Client: The target is a TIR domain-containing protein from Nitrosomonadaceae, possibly just one domain of it.

Target sequence: MAKTNTVFVSFALKDIKHRDRLLEQLKTQQSTFSFVDMPVKQSWEPDWKKDCRAVVEGCDGVIALVTHHLLRADGQQWELRCGYDSRLPVLLLQGDSEKLPGKLPEVGEREVEAWEWDTISSFLKRL

Starting nanobody: QVQLQESGGGLVQPGGSLRLSCAASGSTSSIYMMGWYRQAPGKQRELVAAILSNGFIVYADSVKGRFTISRDNAKNTVYLQMNSLKPEDTAVYYCTALLYDEPGNYWGQGTQVTVSS

Folding the sequences together gives this model.
């Protein structure tokens, strides 16, 4: 009947330390959700893109760590595209304290929210 | 450097069952995802099922409820139990693996599954 909800964590490879920090926070605070990611980013490979889409589509929502690295992170851009195409709930979190560039690929006019547990918890409850 | 060896294909009547195996060897500690694709004559290769290193499982809609993917970590082997087989399941089934630290998918040689009267 009830199953464990799964959330895809999207990040640019250069932000892996931020991903590690997020996963530790999620592990400490949330026992009812599973979290997955695609640590190898191969957006130039059609098979990888299919694998990535299948994994994202299998999730119930997406949390993306957004920094300026997204500008050149084709893999993270594909992950976000897959989430939007599947009409999944997507939470965009600012991954560090640096100002973000004006418009980022796959973010557009969407709000990038501060990295705070209340924001993450509220998102997870809406899934 | 991973090698994938498939087995278990064959000829079966509609409604029958088969179990495919894919044994991985080489640098298997880096495997992030293993799974199965299939390709029927004249069709594009399609994902059937995959299992990630953390246990997350994905199935194609066409096989949900009939196929089960599982993993034996001690043997670095992934299985696809295929029940209630239909003629539409006839295809060459390929094992694939994606590694943490190498680009590209690794592929097995393929094993033929034929479902016919």
């Amino acid at each position: 009947m009830a199953k464990t909800n799964t959330v895809f964590v999207s990040f640019a490879l250069k932000d892996i330390k931020h991903r590690d920090r997020l996963l530790e926070q999620l592990k400490t605070q949330q026992s009812t959700f599973s979290f997955v990611d695609m640590p190898v980013k191969q957006s130039w490979e059609p098979d990888w893109k299919k694998d990535c889409r299948a994994v994202v589509e299998g999730c119930d929502g997406v949390i993306a760590l957004v920094t300026h690295h997204l500008l050149r992170a084709d893999g993270q851009q594909w992950e976000l595209r897959c989430g939007y195409d599947s009409r999944l709930p997507v939470l965009l979190l600012q991954g560090d304290s640096e100002k973000l560039p004006g418009k980022l690929p796959e973010v557009g006019e969407r709000e990038v929210e501060a990295w705070e547990w209340d924001t993450i918890s509220s998102f997870l409850k809406r899934l | 450097q991973v090698q994938l060896q498939e087995s278990g294909g064959g000829l079966v009547q509609p409604g029958g069952s088969l179990r495919l195996s894919c044994a991985a060897s080489g640098s298997t500690s880096s495997i992030y995802m293993m799974g199965w694709y299939r390709q029927a004559p004249g069709k594009q290769r399609e994902l059937v099922a995959a299992i990630l290193s953390n246990g997350f499982i994905v199935y194609a809609d066409s096989v949900k409820g009939r196929f089960t993917i599982s993993r034996d970590n001690a043997k670095n082997t992934v299985y696809l139990q295929m029940n209630s087989l239909k003629p539409e399941d006839t295809a060459v089934y390929y094992c694939t693996a994606l590694l943490y630290d190498e680009p590209g998918n690794y592929w097995g040689q393929g094993t033929q599954v034929t479902v016919s009267s």

What is the site like?

Consultant: It spans a helical face, neighbouring strands and a loop, mixing charged and hydrophobic side chains. Numbering is sequential along each chain, not an antibody scheme. All structures and outcomes here are computed predictions, with nothing measured in a lab.

Client: What about threonine in place of Ile57 in CDR2, with phenylalanine in place of Asp101 in CDR3?

Consultant: The design is predicted to bind more tightly and becomes the baseline. The start has no reliable pose; now Phe101 grazes the target's Val40, while Thr57 makes no lasting contact. Such sparse contacts don't explain the gain.

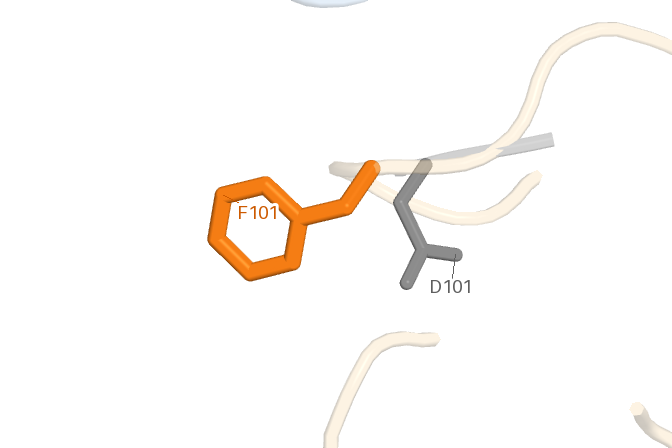
Phenylalanine in place of Asp101, with no target residue close enough to draw; close-ups show old side chains gray, new ones orange and target residues blue. Here and below, any dashes link polar atoms that lie close in one sampled model; only those that persist from model to model count as bonds in the text.

Client: Serine in place of Glu102, in CDR3?

Consultant: Predicted binding is essentially unchanged, so the baseline stays. Either side chain only brushes the target's Val40, suggesting the charge matters little.

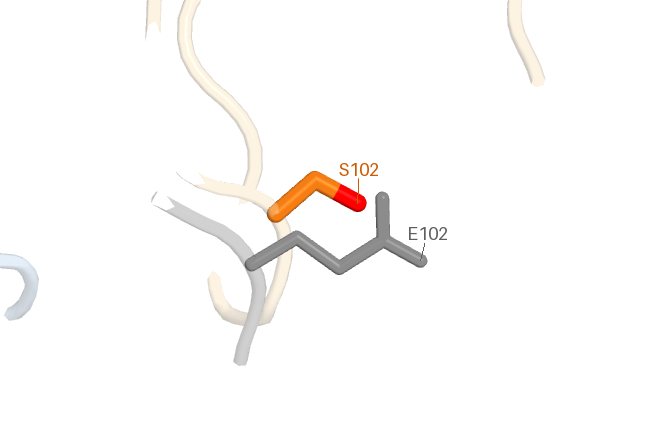
Serine in place of Glu102, with no target residue close enough to draw.

Client: Proline in place of Asn54 in CDR2, with leucine in place of Tyr100 in CDR3?

Consultant: This is predicted to bind far more weakly and is dropped. Asn54 hydrogen-bonds to the target's Phe35 backbone and Tyr100 rests on its Pro39; the variant has no reliable pose. Proline cannot donate a hydrogen bond and leucine lacks a ring, so either could be responsible.

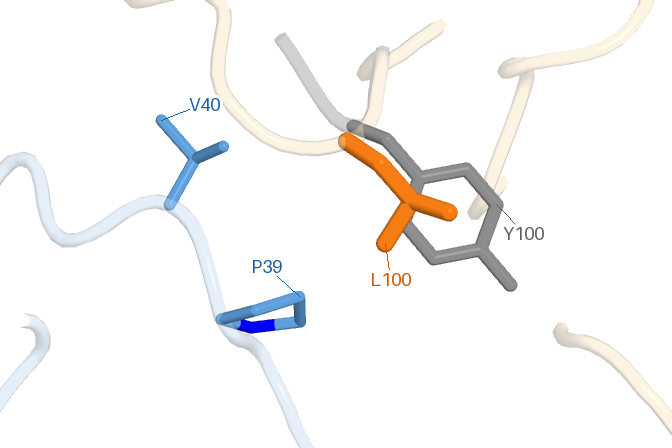
Leucine in place of Tyr100, beside target Pro39 and Val40.

Client: Leucine in place of Phe56 in CDR2, with serine in place of Phe101?

Consultant: The pair is predicted to bind much more weakly, so neither stays. Phe56 covers the target's Thr6, Val36, Val55, Gly58 and Cys59, and Phe101 skims Val40. No dependable pose remains, perhaps because both rings go at once.

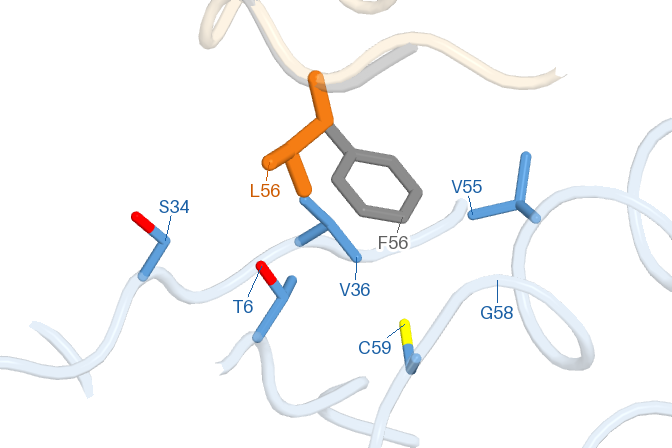
Leucine in place of Phe56, laid onto the earlier pose near target Thr6, Val36 and Val55.

Client: Lysine in place of Asn105, in CDR3?

Consultant: That alone is predicted to bind far more tightly, making a new baseline. A hydrogen bond to the target's Asp51 becomes a salt bridge. Pairing opposite charges probably outweighs losing the bond from binder Asn54 to target Phe35.

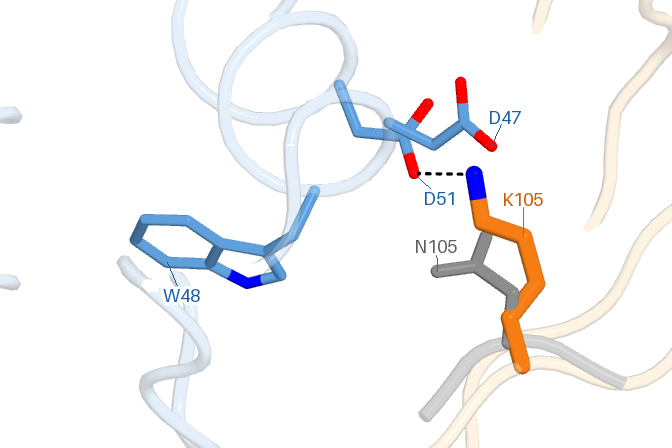
Lysine in place of Asn105, with target Asp47, Trp48 and Asp51.

Client: Tryptophan in place of Tyr32 in CDR1, with valine in place of Leu99 in CDR3?

Consultant: It is predicted to bind far more weakly, and the baseline holds. Tryptophan meets the target's Met38 and Pro39 as tyrosine does, but the shorter valine loses leucine's light touch on Val40. Binder Met33 also leaves target Val55, possibly displaced by the larger ring next door.

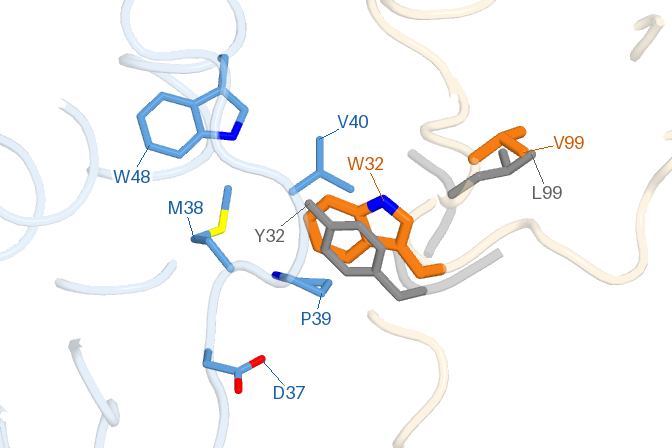
Tryptophan in place of Tyr32 and valine in place of Leu99, near target Met38, Pro39 and Val40.

Client: Isoleucine in place of Tyr32, with leucine in place of Phe56?

Consultant: This design is predicted to bind more weakly and is set aside. Ile32 gives up the target's Met38 and Pro39, only grazing Asp37, and Leu56 covers a smaller patch at Thr4 and Gly58. Binder Tyr100 gains hydrogen bonds to target Arg19 and Asp37, but binder Met33 and Tyr37 lose packing against target Val55 and Asp51 respectively.

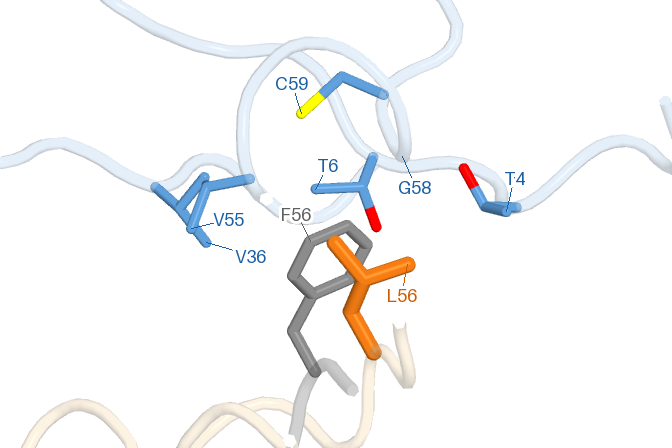
Leucine in place of Phe56, near target Thr4, Val36 and Gly58.

Client: And phenylalanine in place of Tyr32, again with leucine in place of Phe56?

Consultant: That combination is predicted to bind more tightly and takes over as the baseline. Phe32 trades the target's Pro39 for Val55 while keeping Met38. Leu56 and Tyr100 make the previous design's contacts, and binder Asn54 hydrogen-bonds to target Ser34. Only position 32 separates the two designs, so phenylalanine outdoes isoleucine here, probably because its ring spans both hydrophobic partners.

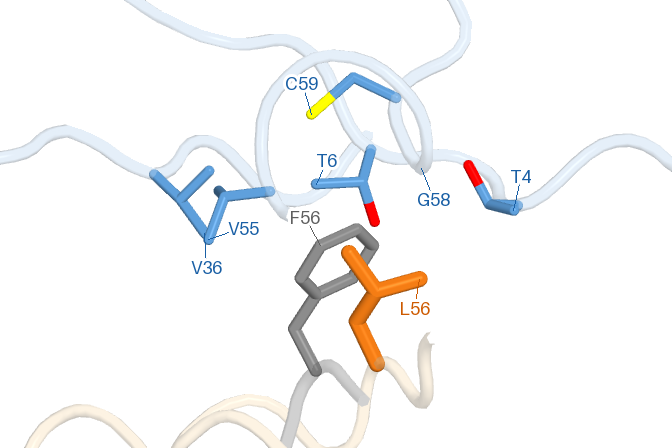
Leucine in place of Phe56, with target Thr4, Val55 and Gly58.

Client: Tryptophan in place of Leu52 and proline in place of Leu56, both in CDR2?

Consultant: They are predicted to bind much more weakly and aren't kept. The pose shifts. Trp52 retains the target's Val55, adding Val36 and a hydrogen bond to the Asp37 backbone, while Pro56 leaves Thr4 and Gly58 for Ser34 through Val36. Binder Phe32 slides off target Met38 and Val55, so the new contacts apparently cost better ones.

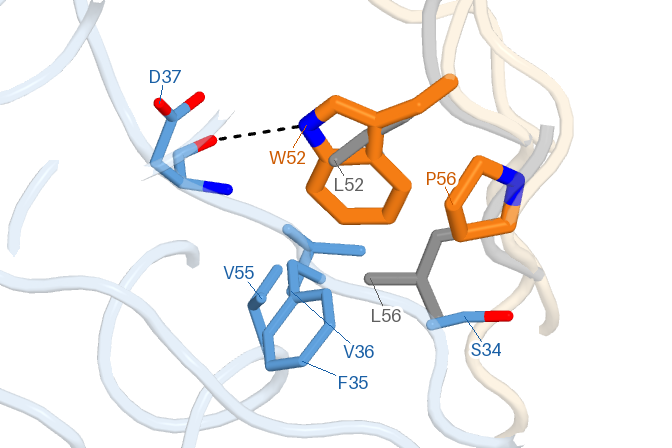
Tryptophan in place of Leu52 and proline in place of Leu56, with the old binder laid onto the new pose near target Ser34 through Asp37 and Val55.

Client: Aspartate in place of Tyr100, with leucine in place of Phe101?

Consultant: The result is predicted to bind more weakly, leaving the baseline intact. Tyr100 lies against the target's Asp37 and Pro39 and hydrogen-bonds to Arg19 and Asp37. Aspartate, seemingly too short, merely brushes Pro39 and Val40. Leu101 skims Val40 as phenylalanine does.

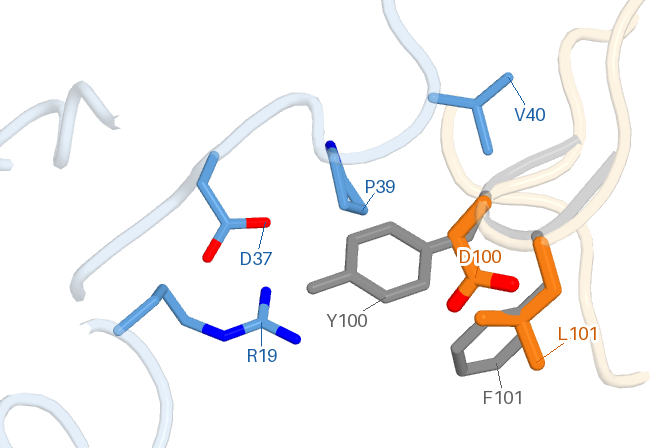
Aspartate in place of Tyr100 and leucine in place of Phe101, near target Arg19, Asp37, Pro39 and Val40.

Client: Tyrosine in place of Phe32, with phenylalanine in place of Tyr100?

Consultant: This exchange is predicted to bind far more weakly and is discarded. Tyr32 returns to the target's Met38 and Pro39, abandoning Val55. Phe100 lacks the hydroxyl to bond with Arg19 and Asp37 and only grazes the loop. Either change could account for the drop.

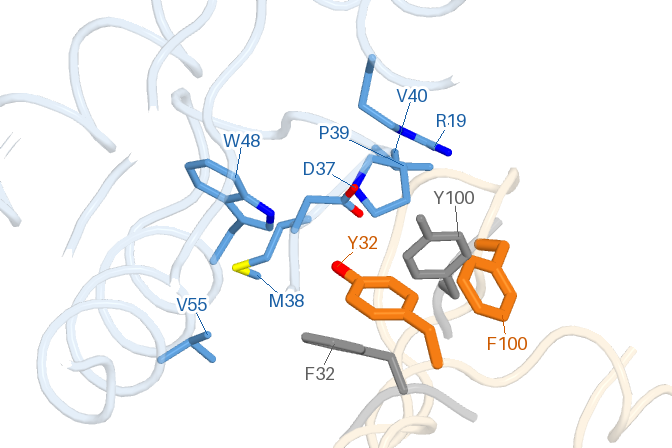
Tyrosine in place of Phe32 and phenylalanine in place of Tyr100, near target Arg19, Asp37, Met38 and Val55.

Client: Glutamate in place of Val58, in CDR2?

Consultant: On its own, it is predicted to bind much more weakly, so valine stays. Val58 sits against the target's Ala54; with glutamate, no reliable pose emerges. A charge probably suits that nonpolar spot poorly, especially near target Glu57.

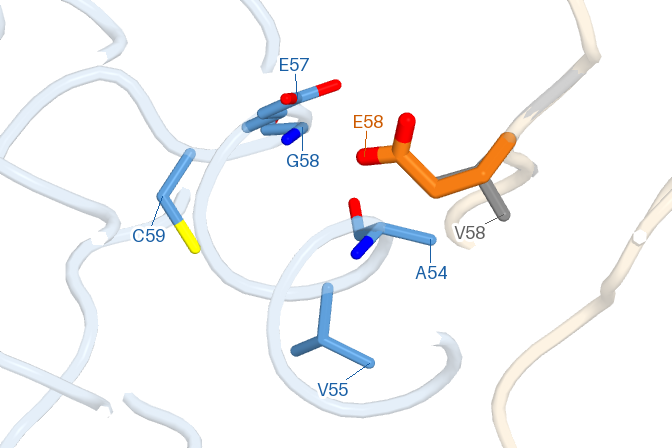
Glutamate in place of Val58, laid onto the earlier pose near target Ala54 and Glu57.

Client: Threonine in place of Met34 in CDR1, with arginine in place of Leu98 in CDR3?

Consultant: Predicted binding stays about level, and so the baseline remains. Neither residue at 34 steadily touches the target. Leu98 skims the target's Met38, Gln42 and Asp51, whereas arginine forms salt bridges with Glu45 and Asp51 and leans on Trp48. Losing packing elsewhere, including binder Phe32 against target Val55, may cancel that.

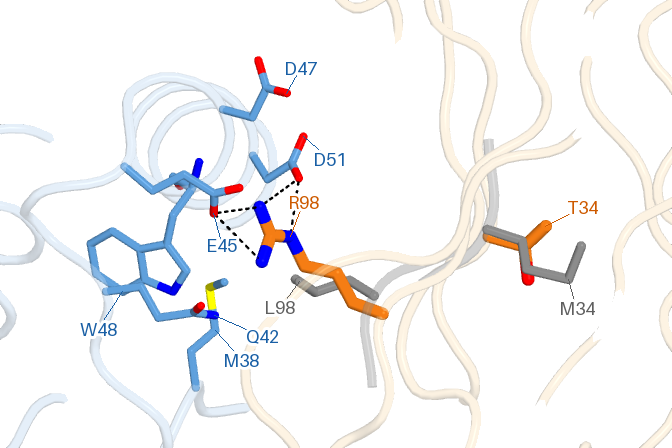
Arginine in place of Leu98 and threonine in place of Met34, near target Glu45, Trp48 and Asp51.

Client: Phenylalanine in place of Leu56, with asparagine in place of Lys105?

Consultant: These reversions are predicted to bind far more weakly and aren't adopted. Leucine's contacts with the target's Thr4 and Gly58 and lysine's bridge to Asp51 give way to an uncertain pose. The bridge is the likelier cause, given lysine's earlier effect alone.

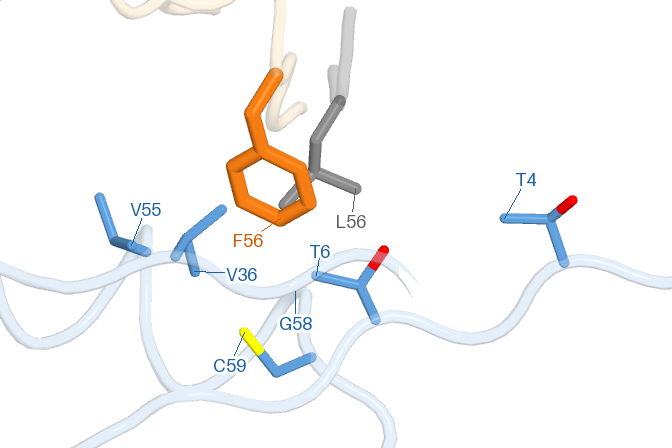
Phenylalanine in place of Leu56, near target Thr4, Val55 and Gly58.

Client: Phenylalanine in place of Leu52, with glycine in place of Pro103 in CDR3?

Consultant: The design is predicted to bind much more weakly, so the baseline stands. In a different pose, Phe52 adds the target's Ala54 and Gly58 to Val55, while Gly103 loses proline's contact with Val40. Extra bulk or a floppier loop could be responsible.

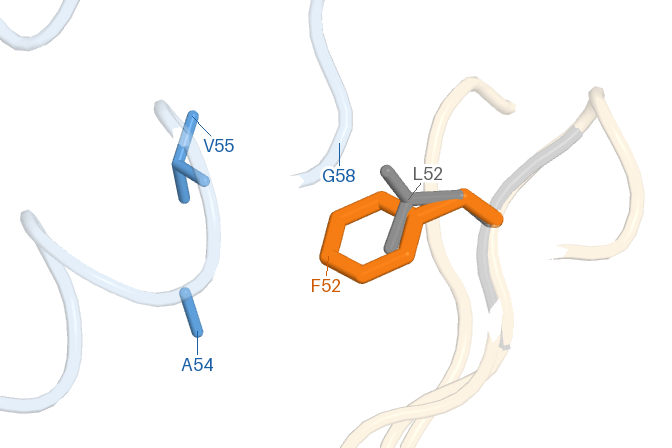
Phenylalanine in place of Leu52, with the old binder laid onto the new pose near target Ala54, Val55 and Gly58.

Client: Which design is best overall?

Consultant: The one carrying Phe32, Leu56, Thr57, Phe101 and Lys105. It is predicted to bind far more tightly than the start, with a confidently modelled interface.

Its sequence: QVQLQESGGGLVQPGGSLRLSCAASGSTSSIFMMGWYRQAPGKQRELVAAILSNGLTVYADSVKGRFTISRDNAKNTVYLQMNSLKPEDTAVYYCTALLYFEPGKYWGQGTQVTVSS

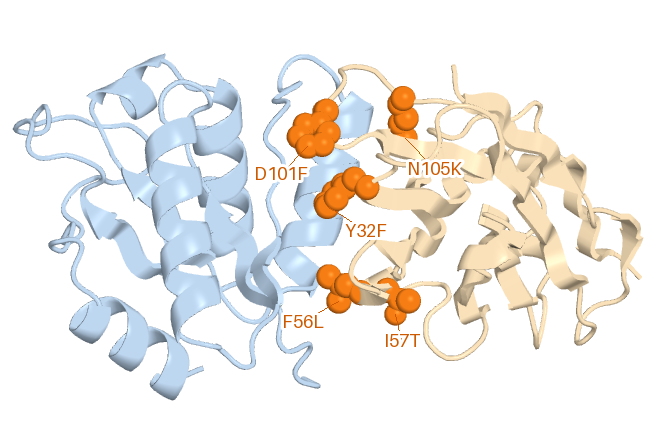
The final complex, with target pale blue, binder pale orange and side chains differing from the start as orange spheres.

Client: What does this target want from a binder?

Consultant: The predictions favor a positive charge at binder 105, facing target Asp51. Framework residues support it: Arg45 and Trp107 meet target Asp47, and Tyr37 hydrogen-bonds to Asp51.

They also favor nonpolar side chains over the target's Met38, Ala54, Val55 and Gly58, supplied by binder Phe32, Met33, Leu52, Leu56 and Val58. Binder Tyr100 offers a ring and hydroxyl toward target Arg19, Asp37 and Pro39, while binder Asn54 bonds to Ser34 and Pro103 covers Val40.

They argue against glutamate at binder 58 and asparagine at 105. Less certainly, since those swaps come paired, they disfavor bulky rings at 52, isoleucine or tryptophan at 32, and giving up Tyr100.